# Reshaping a minibinder against a Streptomyces DUF192 protein

The binder covers a surface made mostly of loops on a DUF192 domain-containing protein from Streptomyces. Leucine, proline and phenylalanine side chains lie there among exposed backbone groups, a serine and several arginines. The 71-residue minibinder meets this surface with its second and third helices.

Target sequence: MRTWRDGDGTLTVDTDSGAGPEGQAVPLRIAASYRARTKGLLGRDGIEGAMMLTPCGSVHTFRMRFPIDVAYLDRKFTVLAVTTMKPGRLGLPRLRARHVVEAEAGAMERWGVRPGVRLELKAASATAPETS

Starting binder: MTKVEKLLKEVKEFEKRVKNPETKDFAKQIREYVEVLLKGVEEVGEEEFLKEHGLAFIKALNLLKELEAEQ

Predicted structure:
């Protein structure tokens, strides 16, 4: 059983059979705690790389200042749907979705993230506990 | 009447009475969201549905309350 924690990681997209991607590891932020998932991208003017919210099956863009791409993933990290959301919108819930990945509007197309594609999401190595 | 059905009725009534076009559009989005939840309730029953998707129901409820408060 995989348990996610807030932190950084990488997203890799398998866009074509047999063809190696350009080694495209997208920087990933992981929002797993209730606080992190609730905050999301609030207060930002943009996003670099991707943010995964997990567990999550729906998103909204209230009080955001920029549009985003949203990919909905099932338990196996297969893309169920990709949408582009303007600020001030409520996305339909995807009842099979267990994870959501947010990125700059247009990024999912550039990365080849589309329904049926499987994503590889890796958390960064655990860091040593903070001493003091 | 199930909680999801009650919420859908409330959103529909709010959507009908609201005059502001932007607010009405957002109410429509909440209605469509709740309609998806209702389909899930119809498939597995409300008790089982809310065990897995209770947070989605609460999200819709809170959004409607927030939108009503802005009127």
């Amino acid at each position: 059983m995989r348990t996610w924690r807030d932190g950084d990681g990488t997203l890799t997209v398998d866009t074509d059979s047999g063809a190696g991607p350009e080694g495209q590891a997208v920087p990933l932020r992981i929002a797993a705690s209730y606080r992190a998932r609730t905050k999301g991208l609030l207060g930002r003017d943009g996003i670099e790389g991707a943010m995964m919210l997990t567990p999550c099956g729906s998103v909204h863009t209230f009080r955001m200042r920029f549009p985003i791409d949203v990919a909905y993933l099932d338990r196996k990290f297969t893309v169920l749907a990709v949408t582009t959301m303007k600020p001030g919108r409520l996305g339909l819930p995807r009842l099979r979705a267990r994870h959501v990945v947010e990125a700059e509007a247009g990024a999912m197309e550039r990365w080849g993230v589309r329904p049926g594609v499987r994503l590889e999401l890796k958390a960064a190595s655990a860091t040593a506990p903070e001493t003091s | 009447m199930t909680k999801v059905e009650k919420l859908l009725k409330e959103v529909k009534e709010f959507e009908k009475r609201v005059k502001n076009p932007e607010t009405k559009d957002f109410a429509k989005q909440i209605r469509e969201y709740v309609e998806v939840l209702l389909k899930g309730v119809e498939e597995v029953g409300e008790e089982e549905f809310l065990k897995e998707h209770g947070l989605a129901f609460i999200k819709a409820l809170n959004l409607l309350k927030e939108l009503e408060a802005e009127q």

Every structure and binding effect here is a computed estimate, and none has been measured. Each trial modifies the running best, which is at first the starting binder. Replacements always refer to the binder.

## 1. p.Asp25Glu + p.Tyr33Phe + p.Phe49Leu

In helix 2, Asp25 forms a salt bridge with target Arg89, while Tyr33 hydrogen-bonds to target Ser58 and rests against it, Leu90 and Pro93. Phe49, in helix 3, contacts target Leu95. The variant, modelled in complex with the target, is seemingly a weaker binder. No reliable binding position emerges, and the loss cannot be assigned to any one replacement.

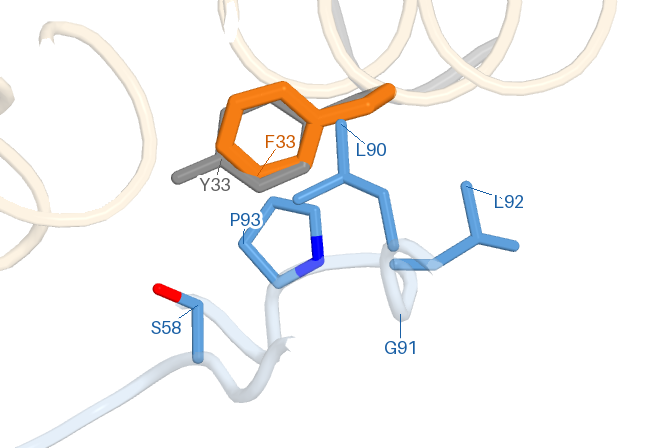
Binder p.Tyr33Phe near target Ser58, Leu90 and Pro93, with the old side chain gray, the new one orange and target residues blue. Each close-up shows one of several predicted models, with close polar atoms joined by dashes; the discussion ignores those that don't recur across predictions.

## 2. p.Leu63Ala

Leu63, in helix 3, lies against target Leu90. After p.Leu63Ala, the binder is predicted to hold the target more loosely than the running best does. Its placement becomes uncertain. Alanine is probably too short to maintain the hydrophobic contact between the leucines.

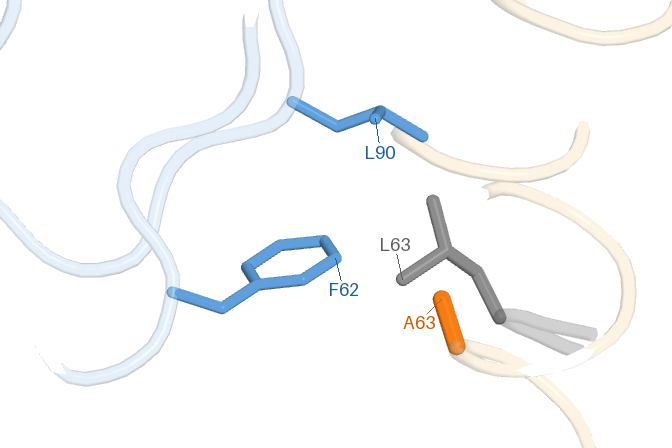
Binder p.Leu63Ala beside target Phe62 and Leu90.

## 3. p.Phe26Trp

Phe26, in helix 2, meets the ring of target Phe62. Should p.Phe26Trp be adopted, the target is expected to be held about equally tightly. Tryptophan keeps that contact and reaches target Gly88 and Arg89, while binder Gln29 gains packing against target Leu90. There seems to be room for a larger ring but no clear reward, and Phe26 stays.

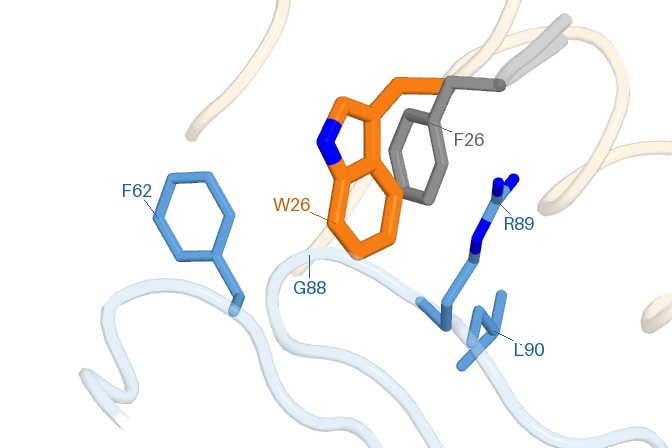
Binder p.Phe26Trp with target Phe62, Gly88, Arg89 and Leu90.

## 4. p.Lys59Gln + p.Leu63Ala

Lys59, in helix 3, hydrogen-bonds to both the backbone and the side chain of target Ser58. Leu63, a turn away, touches target Leu90. As a variant of the running best, this pair is a much weaker binder in the prediction. It has no dependable docked arrangement. The drop exceeds that of p.Leu63Ala alone, suggesting that the shorter, neutral glutamine substitutes poorly for lysine.

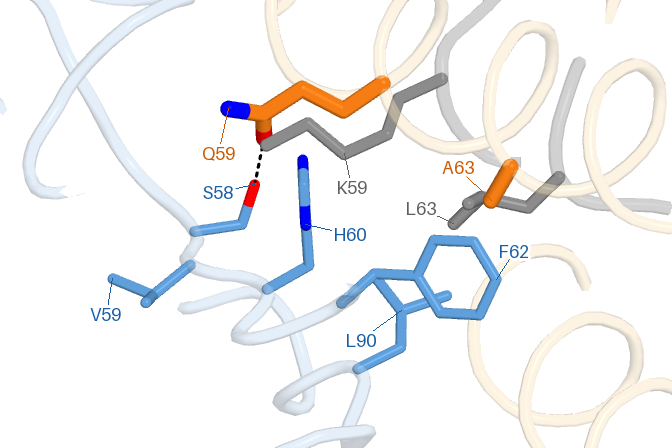
Binder p.Lys59Gln + p.Leu63Ala near target Ser58, His60, Phe62 and Leu90.

## 5. p.Asp25Gln + p.Phe26Asp

Asp25 pairs with target Arg89, and its neighbour Phe26 leans on target Phe62. The replacements render the binder less potent at binding the target, as modelled. The complex is too uncertain to read. Losing the salt bridge or putting a charge beside a nonpolar ring could each be responsible.

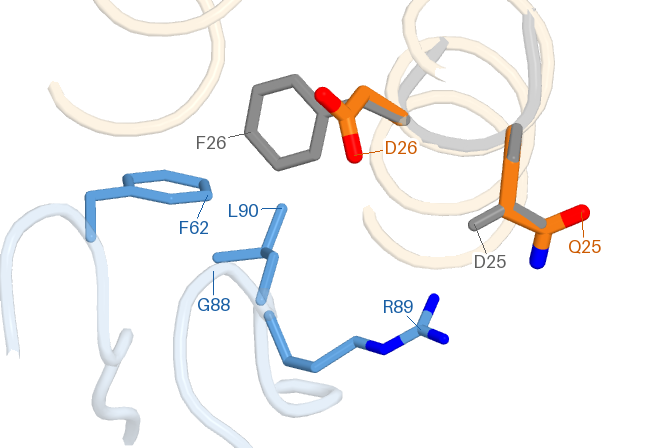
Binder p.Asp25Gln + p.Phe26Asp, laid onto the earlier design's pose, near target Phe62 and Arg89.

## 6. p.Phe26Trp + p.Phe49Met + p.Leu63Val

Binder Phe26, Phe49 and Leu63 contact target Phe62, Leu95 and Leu90, respectively. The modelled variant appears to be a weaker binder. It finds no convincing position on the target. Since Trp26 alone is tolerated, suspicion falls on the reshaped hydrophobic side chains at 49 and 63.

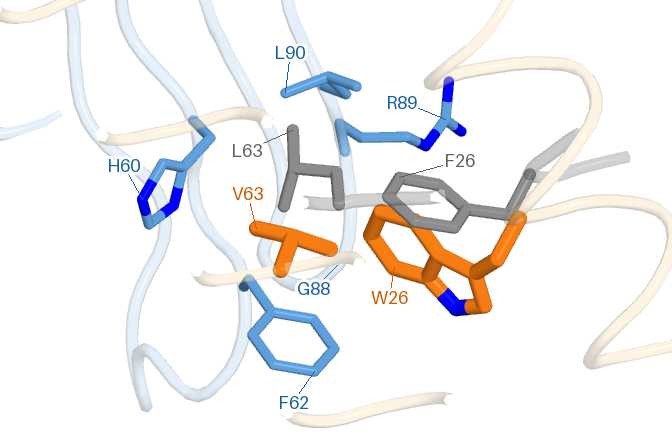
Binder p.Phe26Trp + p.Leu63Val near target His60, Phe62, Arg89 and Leu90.

## 7. p.His53Gln

His53, in helix 3, sits against target Leu95. After p.His53Gln, the binder is predicted to hold on about as tightly as the running best does. Glutamine preserves the packing and adds a hydrogen bond to the Leu95 backbone. That bond may merely replace one to water, and His53 is retained.

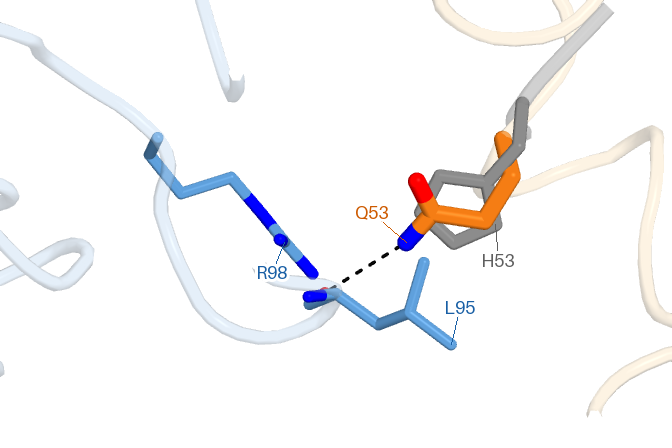
Binder p.His53Gln beside target Leu95 and Arg98.

## 8. p.Phe26His

The ring of Phe26 contacts target Phe62. Should p.Phe26His be adopted, the target is predicted to be held more tightly. Histidine still rests on Phe62. Elsewhere, binder Gln29 gains a hydrogen bond to the backbone of target Gly88, and binder Tyr33 loses its packing on Ser58. A smaller, more polar ring may let helix 2 settle differently, although the contacts do not establish why. This variant becomes the running best.

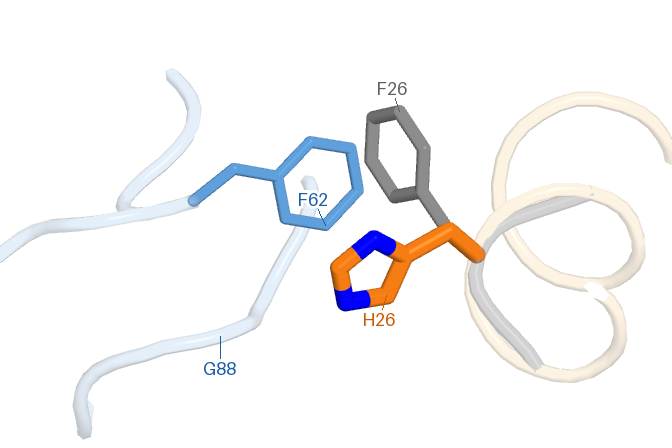
Binder p.Phe26His near target Phe62 and Gly88, with the old binder laid onto the new pose.

## 9. p.Glu32Lys + p.Lys59Arg + p.Leu63Gly

Glu32, in helix 2, only grazes target Leu92. Lys59 hydrogen-bonds to target Ser58, and Leu63 now contacts target His60 as well as Leu90. As a variant of the running best, this combination is computed to be a far weaker binder. No trustworthy complex results. Glycine removes the side chain at 63 and tends to destabilize helices, and arginine may fit Ser58 poorly, but these effects are not separated.

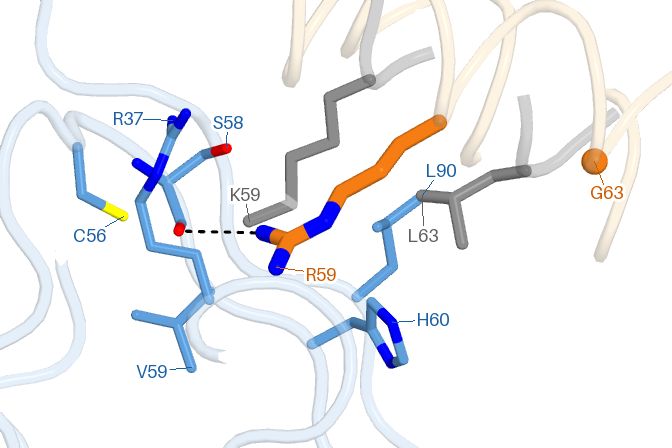
Binder p.Lys59Arg + p.Leu63Gly near target Ser58, His60 and Leu90.

## 10. p.Glu32Lys + p.Tyr33Phe + p.Glu66Met

Glu32 brushes target Leu92, while Tyr33 hydrogen-bonds to target Ser58 and lies against Leu90, Leu92 and Pro93. Glu66, in helix 3, has no persistent contact in the running best. These replacements render the binder more potent at binding the target in the model.

Lys32 remains peripheral. Phe33 gives up the hydrogen bond but packs against Ser58, Leu90, Leu92 and Pro93. Met66 reaches target Phe62 and Arg63, and binder Ile30 also meets Phe62. Broader nonpolar contact is a plausible explanation, though no replacement can take sole credit. All three enter the running best.

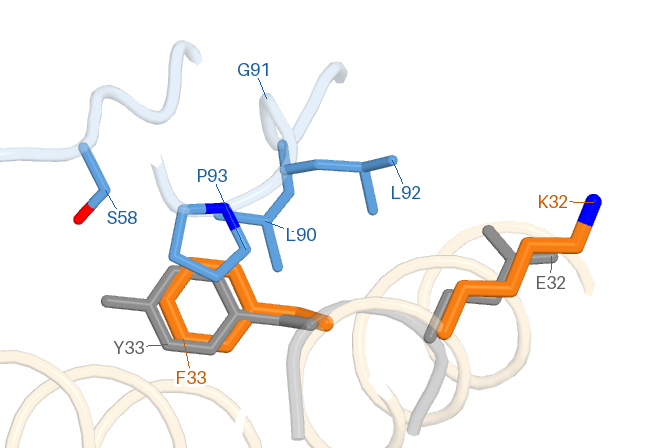
Binder p.Tyr33Phe + p.Glu32Lys near target Ser58, Leu90, Leu92 and Pro93.

## 11. p.Glu52Gln + p.Lys59Asn

Glu52, in helix 3, forms a salt bridge with target Arg98, and Lys59 hydrogen-bonds to target Ser58. Modelled with the target, the variant is seemingly a much weaker binder. Gln52 makes a hydrogen bond to Arg98 without the charge pairing. Asn59 touches target His60 but no longer bonds to Ser58. Binder Leu55 gains contact with target Arg37, while binder Ile30 leaves Phe62. The weakened polar anchoring of helix 3 probably accounts for the decline.

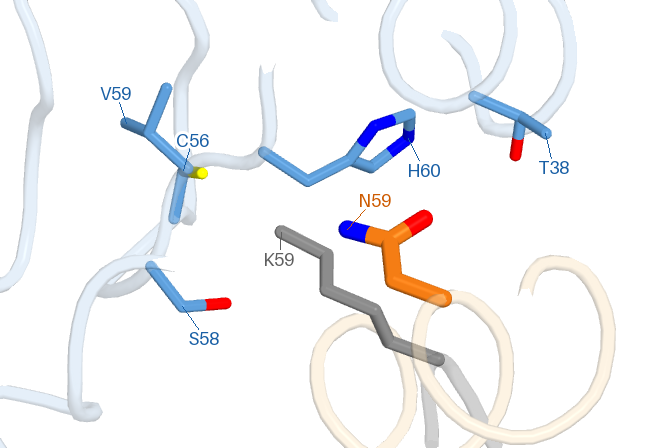
Binder p.Lys59Asn near target Cys56, Ser58 and His60.

## 12. p.Phe49Arg

Phe49 rests on target Leu95. After p.Phe49Arg, the binder is expected to hold the target far more loosely than the running best does. Its position is no longer well defined. A flexible, charged side chain is probably a poor partner for leucine, especially on a surface already rich in arginine.

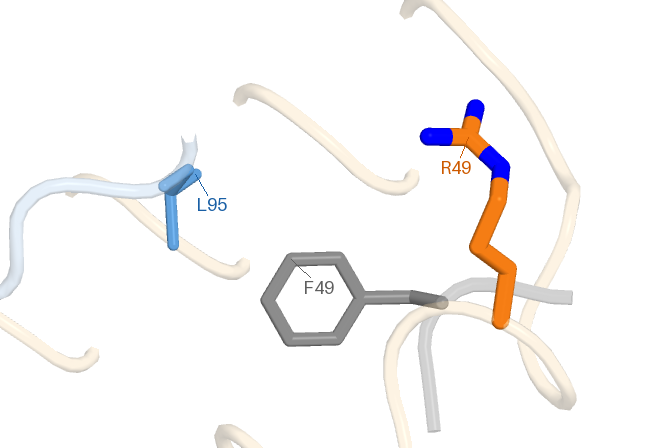
Binder p.Phe49Arg beside target Leu95, with the variant laid onto the earlier design's pose.

## 13. p.Ile30Tyr + p.Glu52Asp + p.Ile58Val

Ile30, in helix 2, contacts target Phe62 and Leu90. In helix 3, Glu52 pairs with target Arg98, and Ile58 makes only glancing contact with target Tyr34. Should these replacements be adopted, the target is predicted to be held much more weakly. The model gives no reliable placement. Tyrosine may crowd the hydrophobic patch, or aspartate may fall short of Arg98, but neither idea is tested alone.

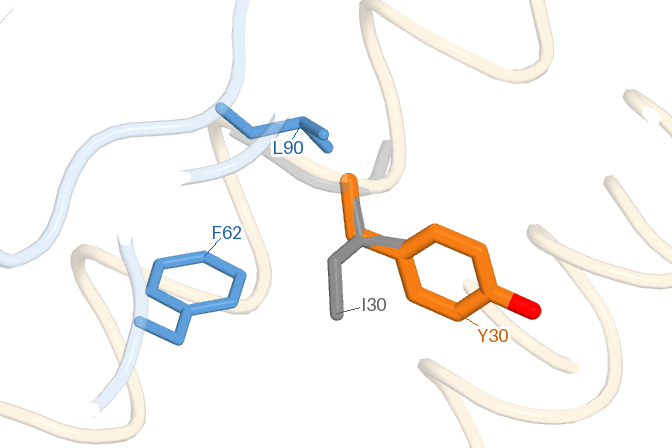
Binder p.Ile30Tyr beside target Phe62 and Leu90.

## 14. p.Phe33Tyr + p.Glu52Gln + p.His53Thr

Phe33 lies against target Ser58, Leu90, Leu92 and Pro93. Glu52 pairs with target Arg98, and His53 touches target Leu95. As a variant of the running best, this set is a far weaker binder in the prediction. The docking is again uncertain. Earlier designs accommodate Tyr33, so neutralizing Glu52, as in trial 11, or putting a branched threonine into the helix may matter more.

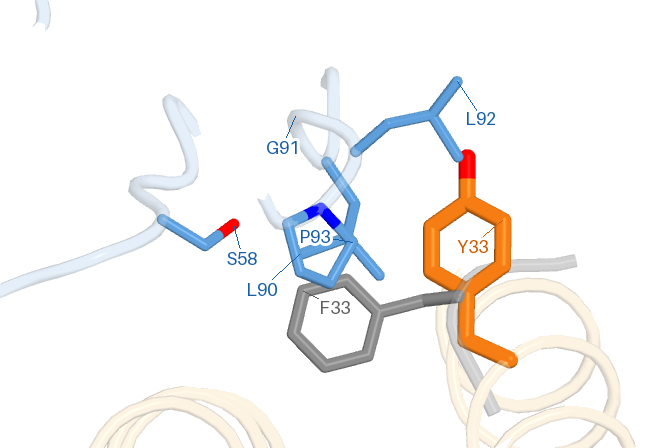
Binder p.Phe33Tyr near target Ser58, Leu90, Leu92 and Pro93.

## 15. p.Leu63Val

Leu63 now touches target His60, Phe62 and Leu90. The replacement renders the binder much less potent at binding the target, as computed. Valine keeps His60 and Phe62 but loses Leu90, while binder Lys59 gains contact with His60. Together with the alanine result, this suggests that hydrophobicity is not enough here: the side chain must also reach Leu90.

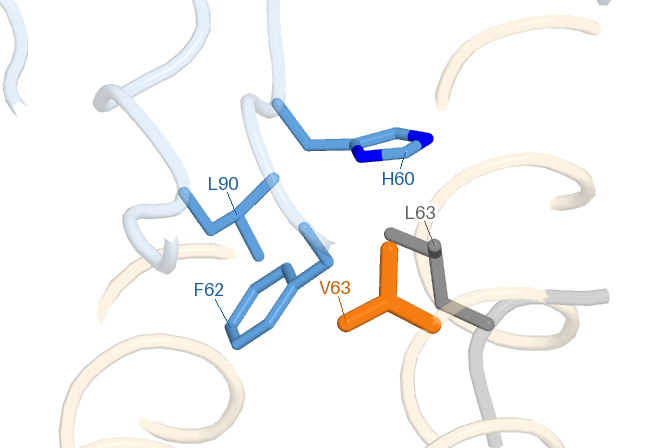
Binder p.Leu63Val with target His60, Phe62 and Leu90.

## 16. p.His53Asn + p.Ala56Ser

His53 contacts target Leu95, while Ala56, a turn along helix 3, has no lasting target contact. The variant, modelled in complex, is seemingly a stronger binder. Asn53 packs against Leu95 and hydrogen-bonds to its backbone, and Ser56 hydrogen-bonds to target Ser58. Binder Glu52 gains packing on target Arg98. Binder Ile30 and Met66 both lose target Phe62, and Met66 also loses target Arg63.

Short polar side chains appear to suit these loops. Gln53 makes a similar backbone bond without benefit, which hints at a role for Ser56, but neither replacement is isolated. Both are carried forward.

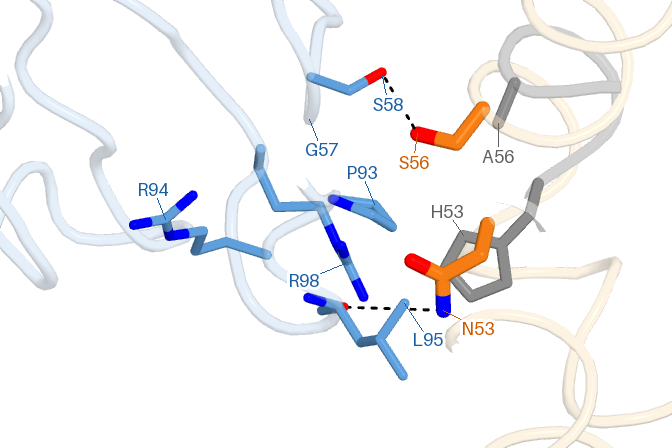
Binder p.His53Asn + p.Ala56Ser near target Ser58, Pro93, Leu95 and Arg98.

## What this target wants

The best design overall comes from trial 16 and is predicted to bind far better than the start, with a confidently modelled interface. It carries p.Phe26His + p.Glu32Lys + p.Tyr33Phe + p.His53Asn + p.Ala56Ser + p.Glu66Met.

Final binder: MTKVEKLLKEVKEFEKRVKNPETKDHAKQIRKFVEVLLKGVEEVGEEEFLKENGLSFIKALNLLKMLEAEQ

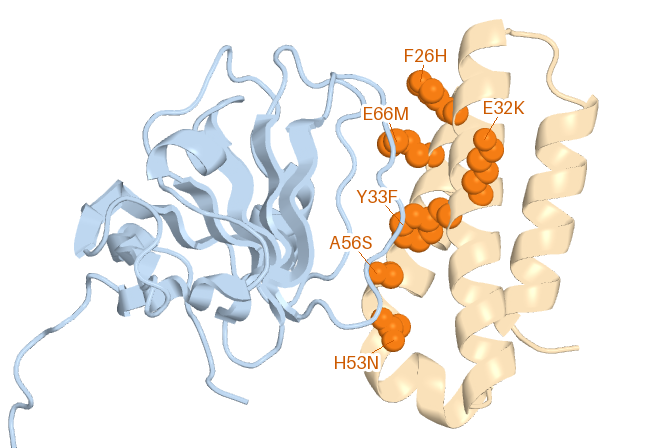
The whole final complex, with the target pale blue, the binder pale orange and side chains that differ from the start as orange spheres.

The predictions favor a hydrophobic centre, with binder Ile30, Phe33 and Leu63 around target Leu90, binder Val36 and Leu37 on target Pro93, and binder Phe49 on target Leu95. Beside target Phe62, histidine at binder position 26 is preferred to either larger ring.

Around that centre, the favored design places polar groups where the target offers partners. Binder Asp25 pairs with target Arg89, and Glu52 with target Arg75 and Arg98. Binder Gln29 and Asn53 bond to the target backbone at Leu90 and Leu95, while Ser56 and Lys59 engage target Ser58. Lys32 and Met66 make no steady contact in the final complex, so their value is uncertain.

The clearest predicted penalties come from shortening Leu63 or putting arginine at 49. Every variant that replaces Asp25, Glu52 or Lys59 also fares worse, although always alongside other changes. The predictions favor keeping these charges and the full reach of the hydrophobic side chains, and they do not reward every added contact.